Our target was a DUF4332 domain-containing protein from Euryarchaeota: MVENYHIDLKKFPLEKFKGEIWDSNPLPSRKMLKDHLDERFKILKENKVDNLQDLASLLKNPKKAREFAEKSGLPEDYLLILRREVNSYTPNPVNLDKFPGVEEGTLIELKSAGIKNSLHLFKRVKTLDDREKLANELGIDEGDLLELTKLTDLVRIKWVGPVFARIFLDSETDTSQKVSEADAKTFYQKLVDINSKKHYTKSKFTLSNVELCVKIAGMVPKVIEY

We began with this 92-residue minibinder: FLELKAIFGDLEITAIIDTLDDGDSVLNVYIDNNDDGTSDAKSTFFSASDSDQAKARAFARLLVSLVSRAAALRVVDAITKEYGDASFIRQQ

The predicted pose of the binder on its target:
């Protein structure tokens, strides 16, 4: 596992996660997470779940979730849904070719060096020196590499996929640090304006969605130097 | 909400369609590997005004982004068998 790519789940207390669920307005398919919340989280705590890492490990695949359902008496459907909620805090790396508007020659050179997704790139672009060396080694433009670095940084945020990362980039609130510091209302209005002109997505998003992104961006490790 | 699960050996694929209050929908597709514990998820939105054919095309593209084309076709066939009107689901 690459250190500092994701939120450190060991530092995310179970009680904080419970609070996030309680305060959420979940999709219909996730409303079950709020049922018997105190009671069910007490059972998790009694089974030595103290943080999100403990929960992620306990529910590492559906087979493990079903085994724990049998042991604990918690409903299988609940645990499968809970597992998806936990996993959403550590989004999988994004293939670099899924970012809209990225220069194709740069992608080709990165691919030739085994750099195909955001996690691969993250390992190589943490410092100014890292980016200069990589750009020189592969003969790619430093500006194009910086753009990909920012996109890679942004997709570490829960809910931010490759298309939204491009919209964030265009807004100039274009690093996880900047997102964490943004005024959510002003940021939301700018994102709406950009998408109304560029039509990157038909997906609708709300001020509440942006508020959650700003909040969770604050937990993403700030390890990329700009 | 609508949910379908399909199992291919160690792979479990779950497709979920949530309808929002305004009639728009969110499609989430999850793939889980019981052998190595890896997982992935992709999502897309459907407007209430999108045709069934447009929705089926978006669903198929999302499935192919997660699994091989052969596995995607089997998921579409399983959904068709279980939930009836799957003409829009079979449009890939």
């Amino acid at each position: 596992m690459v250190e500092n790519y994701h939120i450190d789940l060991k530092k995310f207390p179970l009680e904080k996660f419970k609070g996030e669920i309680w305060d959420s307005n979940p999709l219909p398919s996730r409303k079950m997470l709020k049922d018997h919340l105190d009671e069910r989280f007490k059972i998790l705590k009694e089974n030595k779940v103290d943080n999100l890492q403990d929960l992620a490990s306990l529910l590492k695949n559906p087979k493990k979730a079903r085994e724990f359902a049998e042991k604990s008496g918690l409903p299988e459907d609940y645990l499968l849904i809970l597992r998806r909620e936990v996993n959403s805090y550590t989004p999988n790396p994004v293939n670099l070719d899924k970012f809209p508007g990225v220069e194709e020659g740069t992608l080709i050179e990165l691919k030739s060096a085994g750099i195909k997704n955001s996690l691969h790139l993250f390992k190589r672009v943490k410092t100014l020196d890292d980016r200069e060396k990589l750009a020189n080694e592969l003969g790619i433009d430093e500006g194009d590499l910086l753009e990909l670095t920012k996109l890679t940084d942004l997709v570490r945020i829960k809910w931010v996929g490759p298309v939204f990362a491009r919209i964030f980039l265009d807004s100039e609130t274009d690093t996880s640090q900047k997102v964490s510091e943004a005024d959510a209302k002003t940021f939301y209005q700018k994102l709406v304006d950009i998408n109304s002109k560029k039509h990157y997505t038909k997906s609708k998003f709300t001020l509440s969605n942006v508020e959650l992104c700003v909040k969770i961006a604050g937990m993403v490790p700030k390890v990329i130097e700009y | 909400f609508l949910e379908l699960k399909a199992i291919f050996g160690d792979l479990e694929i779950t497709a979920i369609i949530d309808t929002l209050d305004d009639g728009d929908s969110v499609l989430n597709v999850y793939i889980d590997n019981n052998d190595d514990g890896t997982s992935d998820a992709k999502s897309t939105f459907f407007s209430a005004s999108d045709s069934d054919q447009a929705k089926a095309r978006a669903f198929a593209r999302l499935l192919v982004s997660l699994v091989s084309r052969a596995a995607a076709l089997r998921v579409v066939d399983a959904i068709t068998k279980e939930y009836g009107d799957a003409s829009f689901i079979r449009q890939q």

The site was rich in positive charge. The binder's strands faced target residues R30, R66, R83, R84 and K204, with a smaller patch at the target's L27, P28 and S29. All the structures here were computed, so every effect on binding is a prediction rather than a measurement. Each variant was made by mutating the running best and was compared with it.

## Variant 1

We started with E12->I + D18->L + D40->P. E12 had formed a salt bridge with target R66, while D18 and D40 hydrogen-bonded to target S29 and N92, respectively. Were the binder to take on all three, the predicted result would be a large loss of binding. No reliable bound arrangement emerged. Losing three polar partners probably hurt, and proline may have distorted its strand.

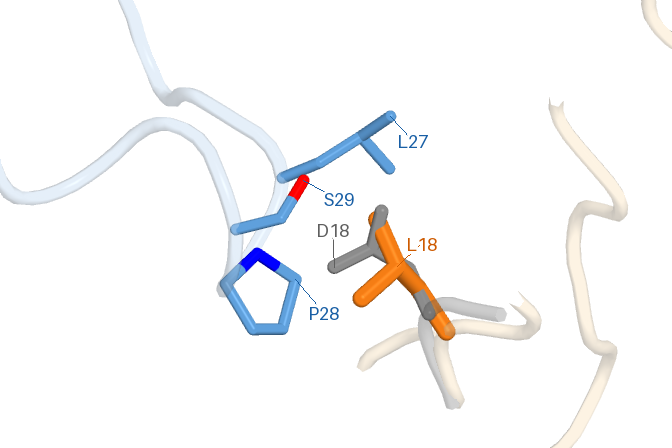
D18->L overlaid on the earlier pose, with the old side chain gray, the new one orange, and target L27, P28 and S29 blue. The close-ups each come from a single predicted structure, whose polar contacts are dashed; the discussion ignores those that don't recur across predictions.

## Variant 2

F1->L changed the first residue, which rested against target P28 and S29. With leucine there, the modelled binder appeared to bind about as tightly. L1 touched only target S29, suggesting that the aromatic ring was dispensable. We stayed with the starting design.

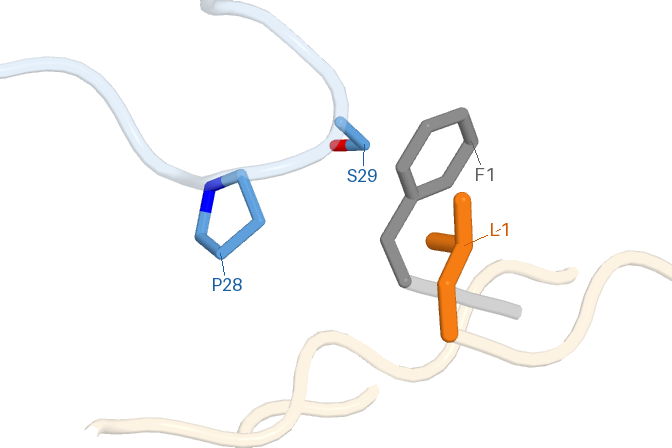
F1->L beside target P28 and S29.

## Variant 3

Next came Y30->I + N34->I. Y30 had hydrogen-bonded to target R30 and leaned on R84, while loop residue N34 hydrogen-bonded to target N61 and K63. Predicted affinity afterward: sharply reduced. The binder could not be placed with confidence. Isoleucine's side chain cannot make hydrogen bonds, which may have mattered at either position.

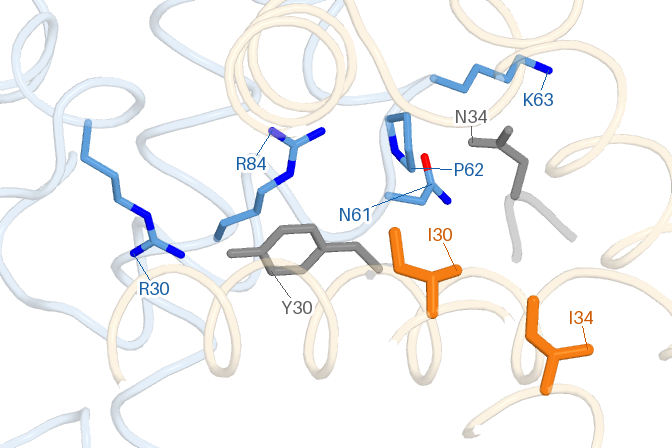
Y30->I + N34->I overlaid on the earlier pose, near target R30, N61, K63 and R84.

## Variant 4

T14->R + D32->Y altered two strands. T14 had hydrogen-bonded to target R84, and D32 had paired with target R83. In this variant, the computed interaction was greatly weakened, and no convincing pose remained. Adding a positive charge and removing a negative one probably suited those arginines poorly, though the extra bulk could also have contributed.

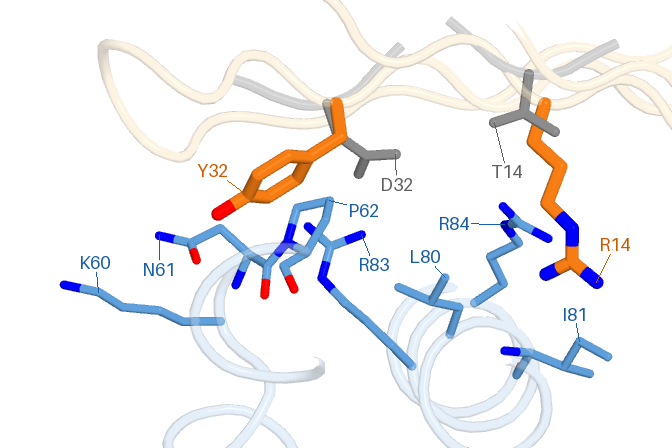
T14->R + D32->Y overlaid on the earlier pose, near target P62, R83 and R84.

## Variant 5

We then had F1->Y + D40->K + A54->S. F1 had touched target P28 and S29, D40 had bonded to target N92, and helical A54 had no lasting contact. Were the binder to adopt these, we would expect essentially no change in binding. Y1 kept the packing. K40 only grazed target N92, but the backbone of binder A41 gained a hydrogen bond to it, perhaps compensating. None was carried forward.

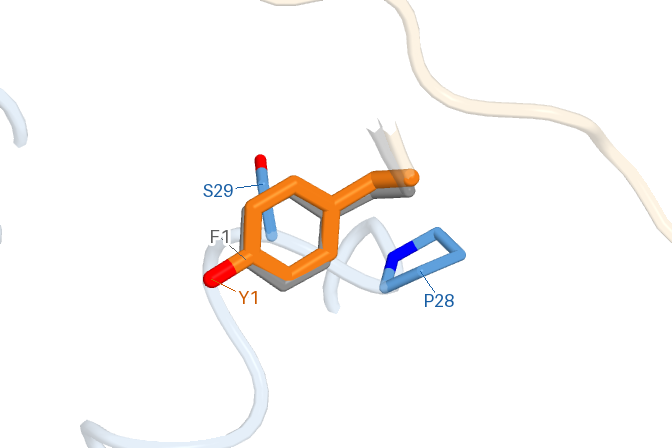
F1->Y beside target P28 and S29.

## Variant 6

F1->E + F45->R replaced two rings, the first against target P28 and S29, the second against target S203. With both mutations, the binder appeared to hold on about as tightly in the prediction. The pose shifted, E1 kept its neighbors, and R45 sat near the like-charged target K204. Neither ring seemed essential, and the starting design remained the running best.

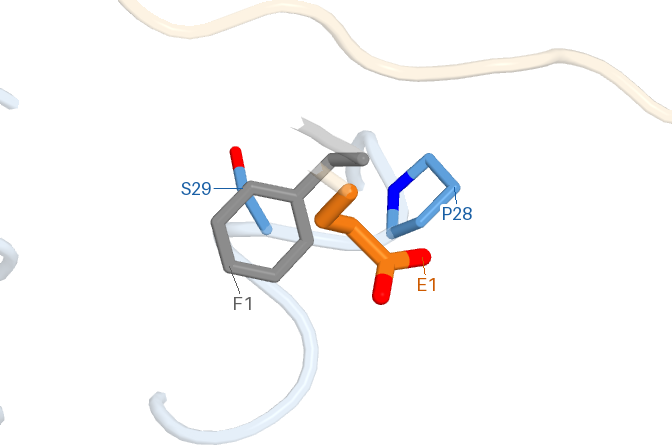
F1->E beside target P28 and S29.

## Variant 7

E12->G removed the strand side chain that lay against target P62 and paired with R66. Computed affinity after this single mutation: greatly reduced. There was no dependable pose. The lost salt bridge and packing were likely causes, although glycine could also have loosened the strand.

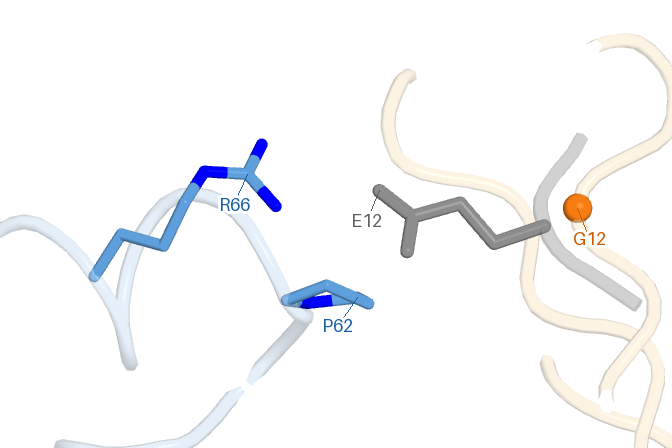
E12->G with target P62 and R66.

## Variant 8

N33->L changed a strand residue that only brushed target N61. In this variant, the predicted interaction was severely weakened, and the binder's placement became uncertain. So faint a contact did not explain that. Perhaps N33 supported the local shape that positioned its binder neighbors, D32 and N34.

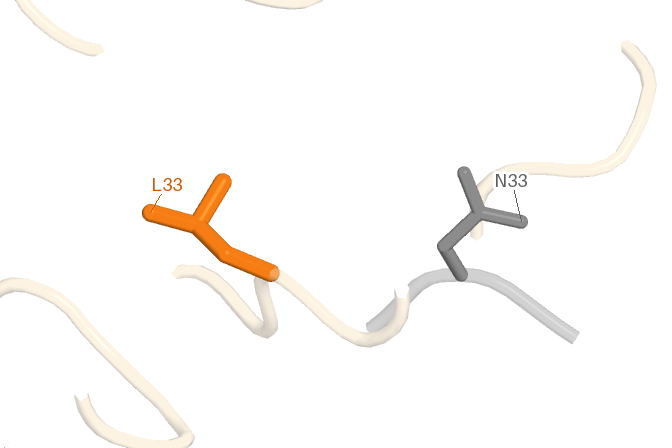
N33->L overlaid on the earlier pose, with no target residue close enough to draw.

## Variant 9

D22->N + R90->Y involved two loops. D22 had grazed target K204, and R90 had no regular partner. Were the binder to take on this pair, the predicted result would be improved binding, and it became the running best. Neither new residue touched the target consistently, but the pose shifted and binder F45 came against target K204. The benefit may have been indirect, and we could not assign it to either mutation.

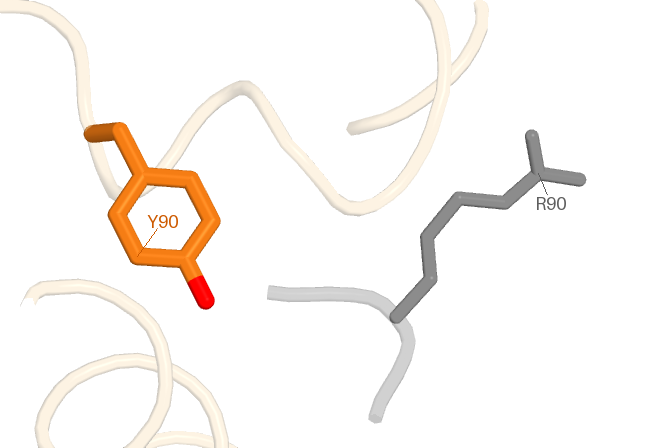
R90->Y, with the old binder overlaid on the new pose and no target residue close enough to draw.

## Variant 10

Next was D24->W + Y30->W + D40->N. These strand residues had made a salt bridge to target K204 and hydrogen bonds to target R30 and N92, respectively. With these mutations, the modelled binder appeared to bind far less tightly. W24 found no steady partner, W30 kept only the packing against target R84, and N40 scarcely reached target N92. Binder F45 also left target K204. Larger rings apparently could not replace the polar pairings.

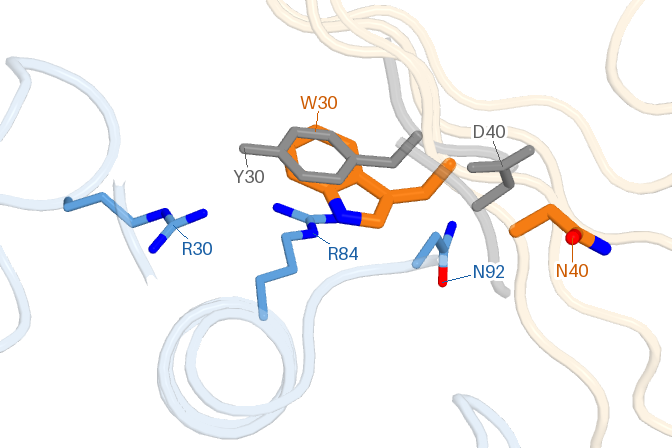
Y30->W + D40->N with target R30, R84 and N92.

## Variant 11

V67->K changed a loop residue with no sustained target contact. Predicted affinity after the mutation: improved, giving us a new running best. K67 made no steady contact either. However, binder S87 gained a hydrogen bond to the backbone of target W159, and binder I89 settled against target S203, while binder F45 lost target K204. The lysine may have indirectly helped the binder's C-terminal tail engage.

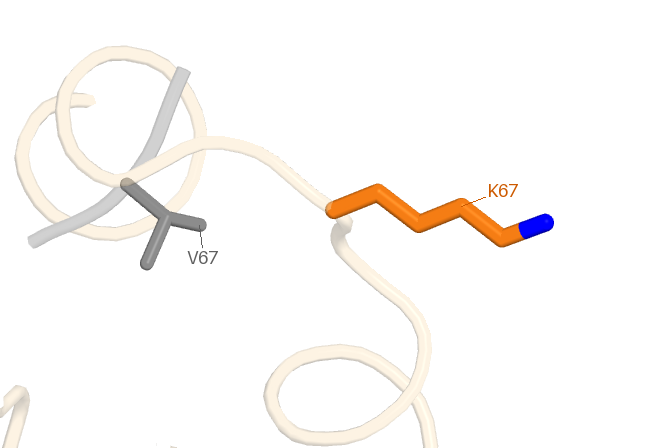
V67->K, with the old binder overlaid on the new pose and no target residue close enough to draw.

## Variant 12

S25->A removed a hydroxyl from a strand position without a regular target partner. In this variant, the modelled interaction was weakened. A25 had no partner either, so the contacts left the loss unexplained.

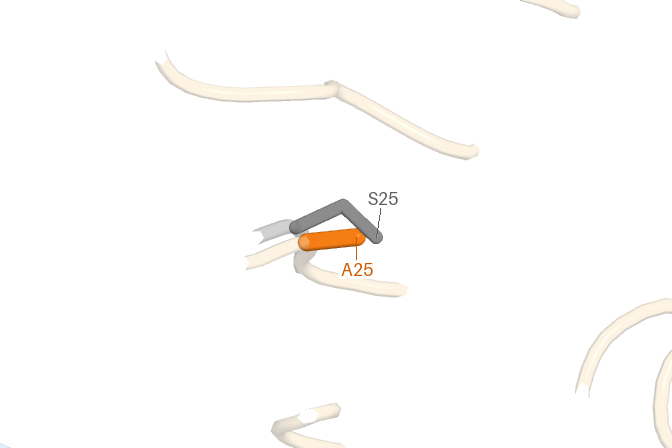
S25->A, with no target residue close enough to draw.

## Variant 13

Then came D18->I + G84->S. D18 had nestled against target L27, P28 and S29, hydrogen-bonding to the serine's backbone and side chain. Loop residue G84 had brushed target T201. Were the binder to accept both, we would expect a large loss of binding. I18 kept the packing without the hydrogen bonds, and S84 grazed target V163. Binder S87 lost its bond to target W159, and binder F88 left target F168 and V210. Losses in either region could have been responsible.

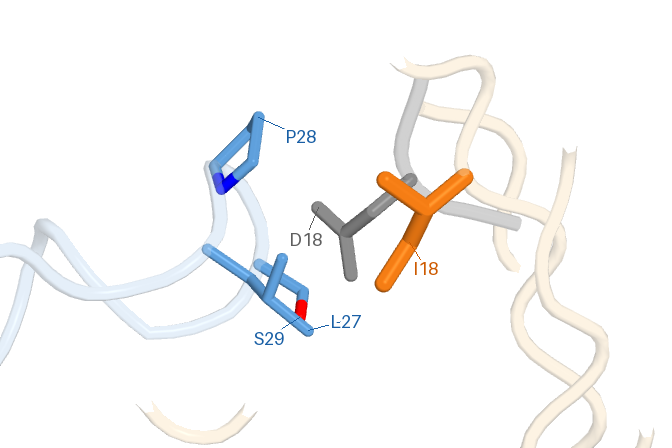
D18->I beside target L27, P28 and S29.

## Variant 14

T14->E + D18->Y + F45->H changed three strand residues. By now T14 only grazed target R84, D18 still held target S29, and F45 lay against target K202 and S203. With these mutations, the binder appeared to bind much less tightly in the prediction. E14 gained a salt bridge to target R84, but Y18 kept only target L27, and H45 only target K202. Several tail contacts also vanished. One new charge pair apparently could not offset all that.

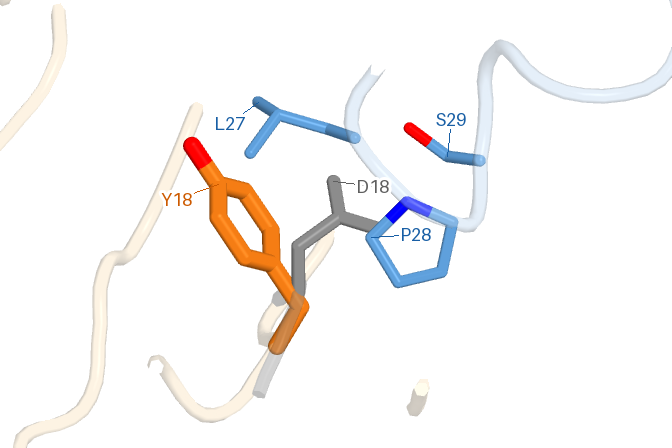
D18->Y beside target L27, P28 and S29.

## Variant 15

In F8->D + S51->D + Y90->Q, strand residue F8 and helix residue S51 had no lasting target contacts, while Y90 had come to rest against target L27. Computed affinity after the three: improved, and they were kept. Q90 lay against target W159. Binder S87 and Q91 gained hydrogen bonds to the backbones of target G161 and N25, respectively. Neither aspartate made steady contact, though their charge may have suited this basic site. No single mutation could take the credit.

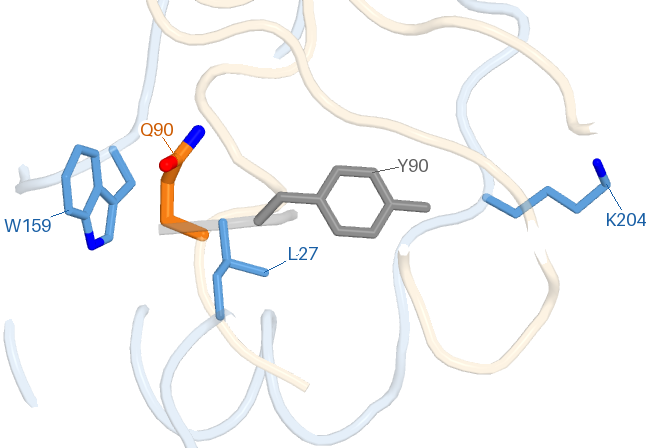
Y90->Q with target L27, W159 and K204.

## The resulting design

That last variant was the best overall: FLELKAIDGDLEITAIIDTLDNGDSVLNVYIDNNDDGTSDAKSTFFSASDDDQAKARAFARLLVSLKSRAAALRVVDAITKEYGDASFIQQQ

It carried F8->D + D22->N + S51->D + V67->K + R90->Q, and was predicted to bind far better than the starting design.

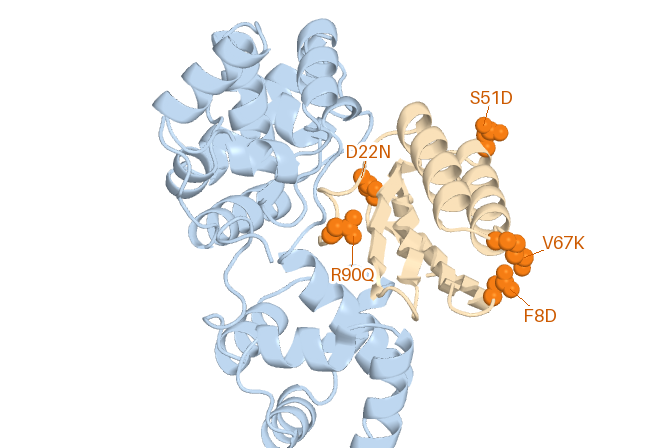
The final complex, with the target pale blue, the binder pale orange, and side chains that differ from the start as orange spheres.

So what did this target want? The predictions favored acidic binder residues at 12, 24 and 32, facing target R66, K204 and R83. They favored aspartate at 18 for hydrogen bonds to target S29, tyrosine at 30 for target R30 and R84, and asparagine at 34 beside target K63. Of these binder positions, only 12 was tested alone.

The favored design also used its tail. Binder F88 sat among hydrophobic target residues, including V160, F164, F168, F205 and V210, with binder I89 packing alongside. The binder's polar S87, Q91 and Q92 hydrogen-bonded to the target backbone. These tail residues were never mutated, so their importance was inferred from contacts.

Binder position 1 tolerated varied side chains, and 40 and 45 each accepted a positive charge in one variant. The predictions argued against trading the polar anchors for hydrophobic or bulky residues, and against glycine at 12, leucine at 33 or alanine at 25. They favored keeping those anchors while changing positions at or beyond the interface's edge, mostly to polar or charged side chains.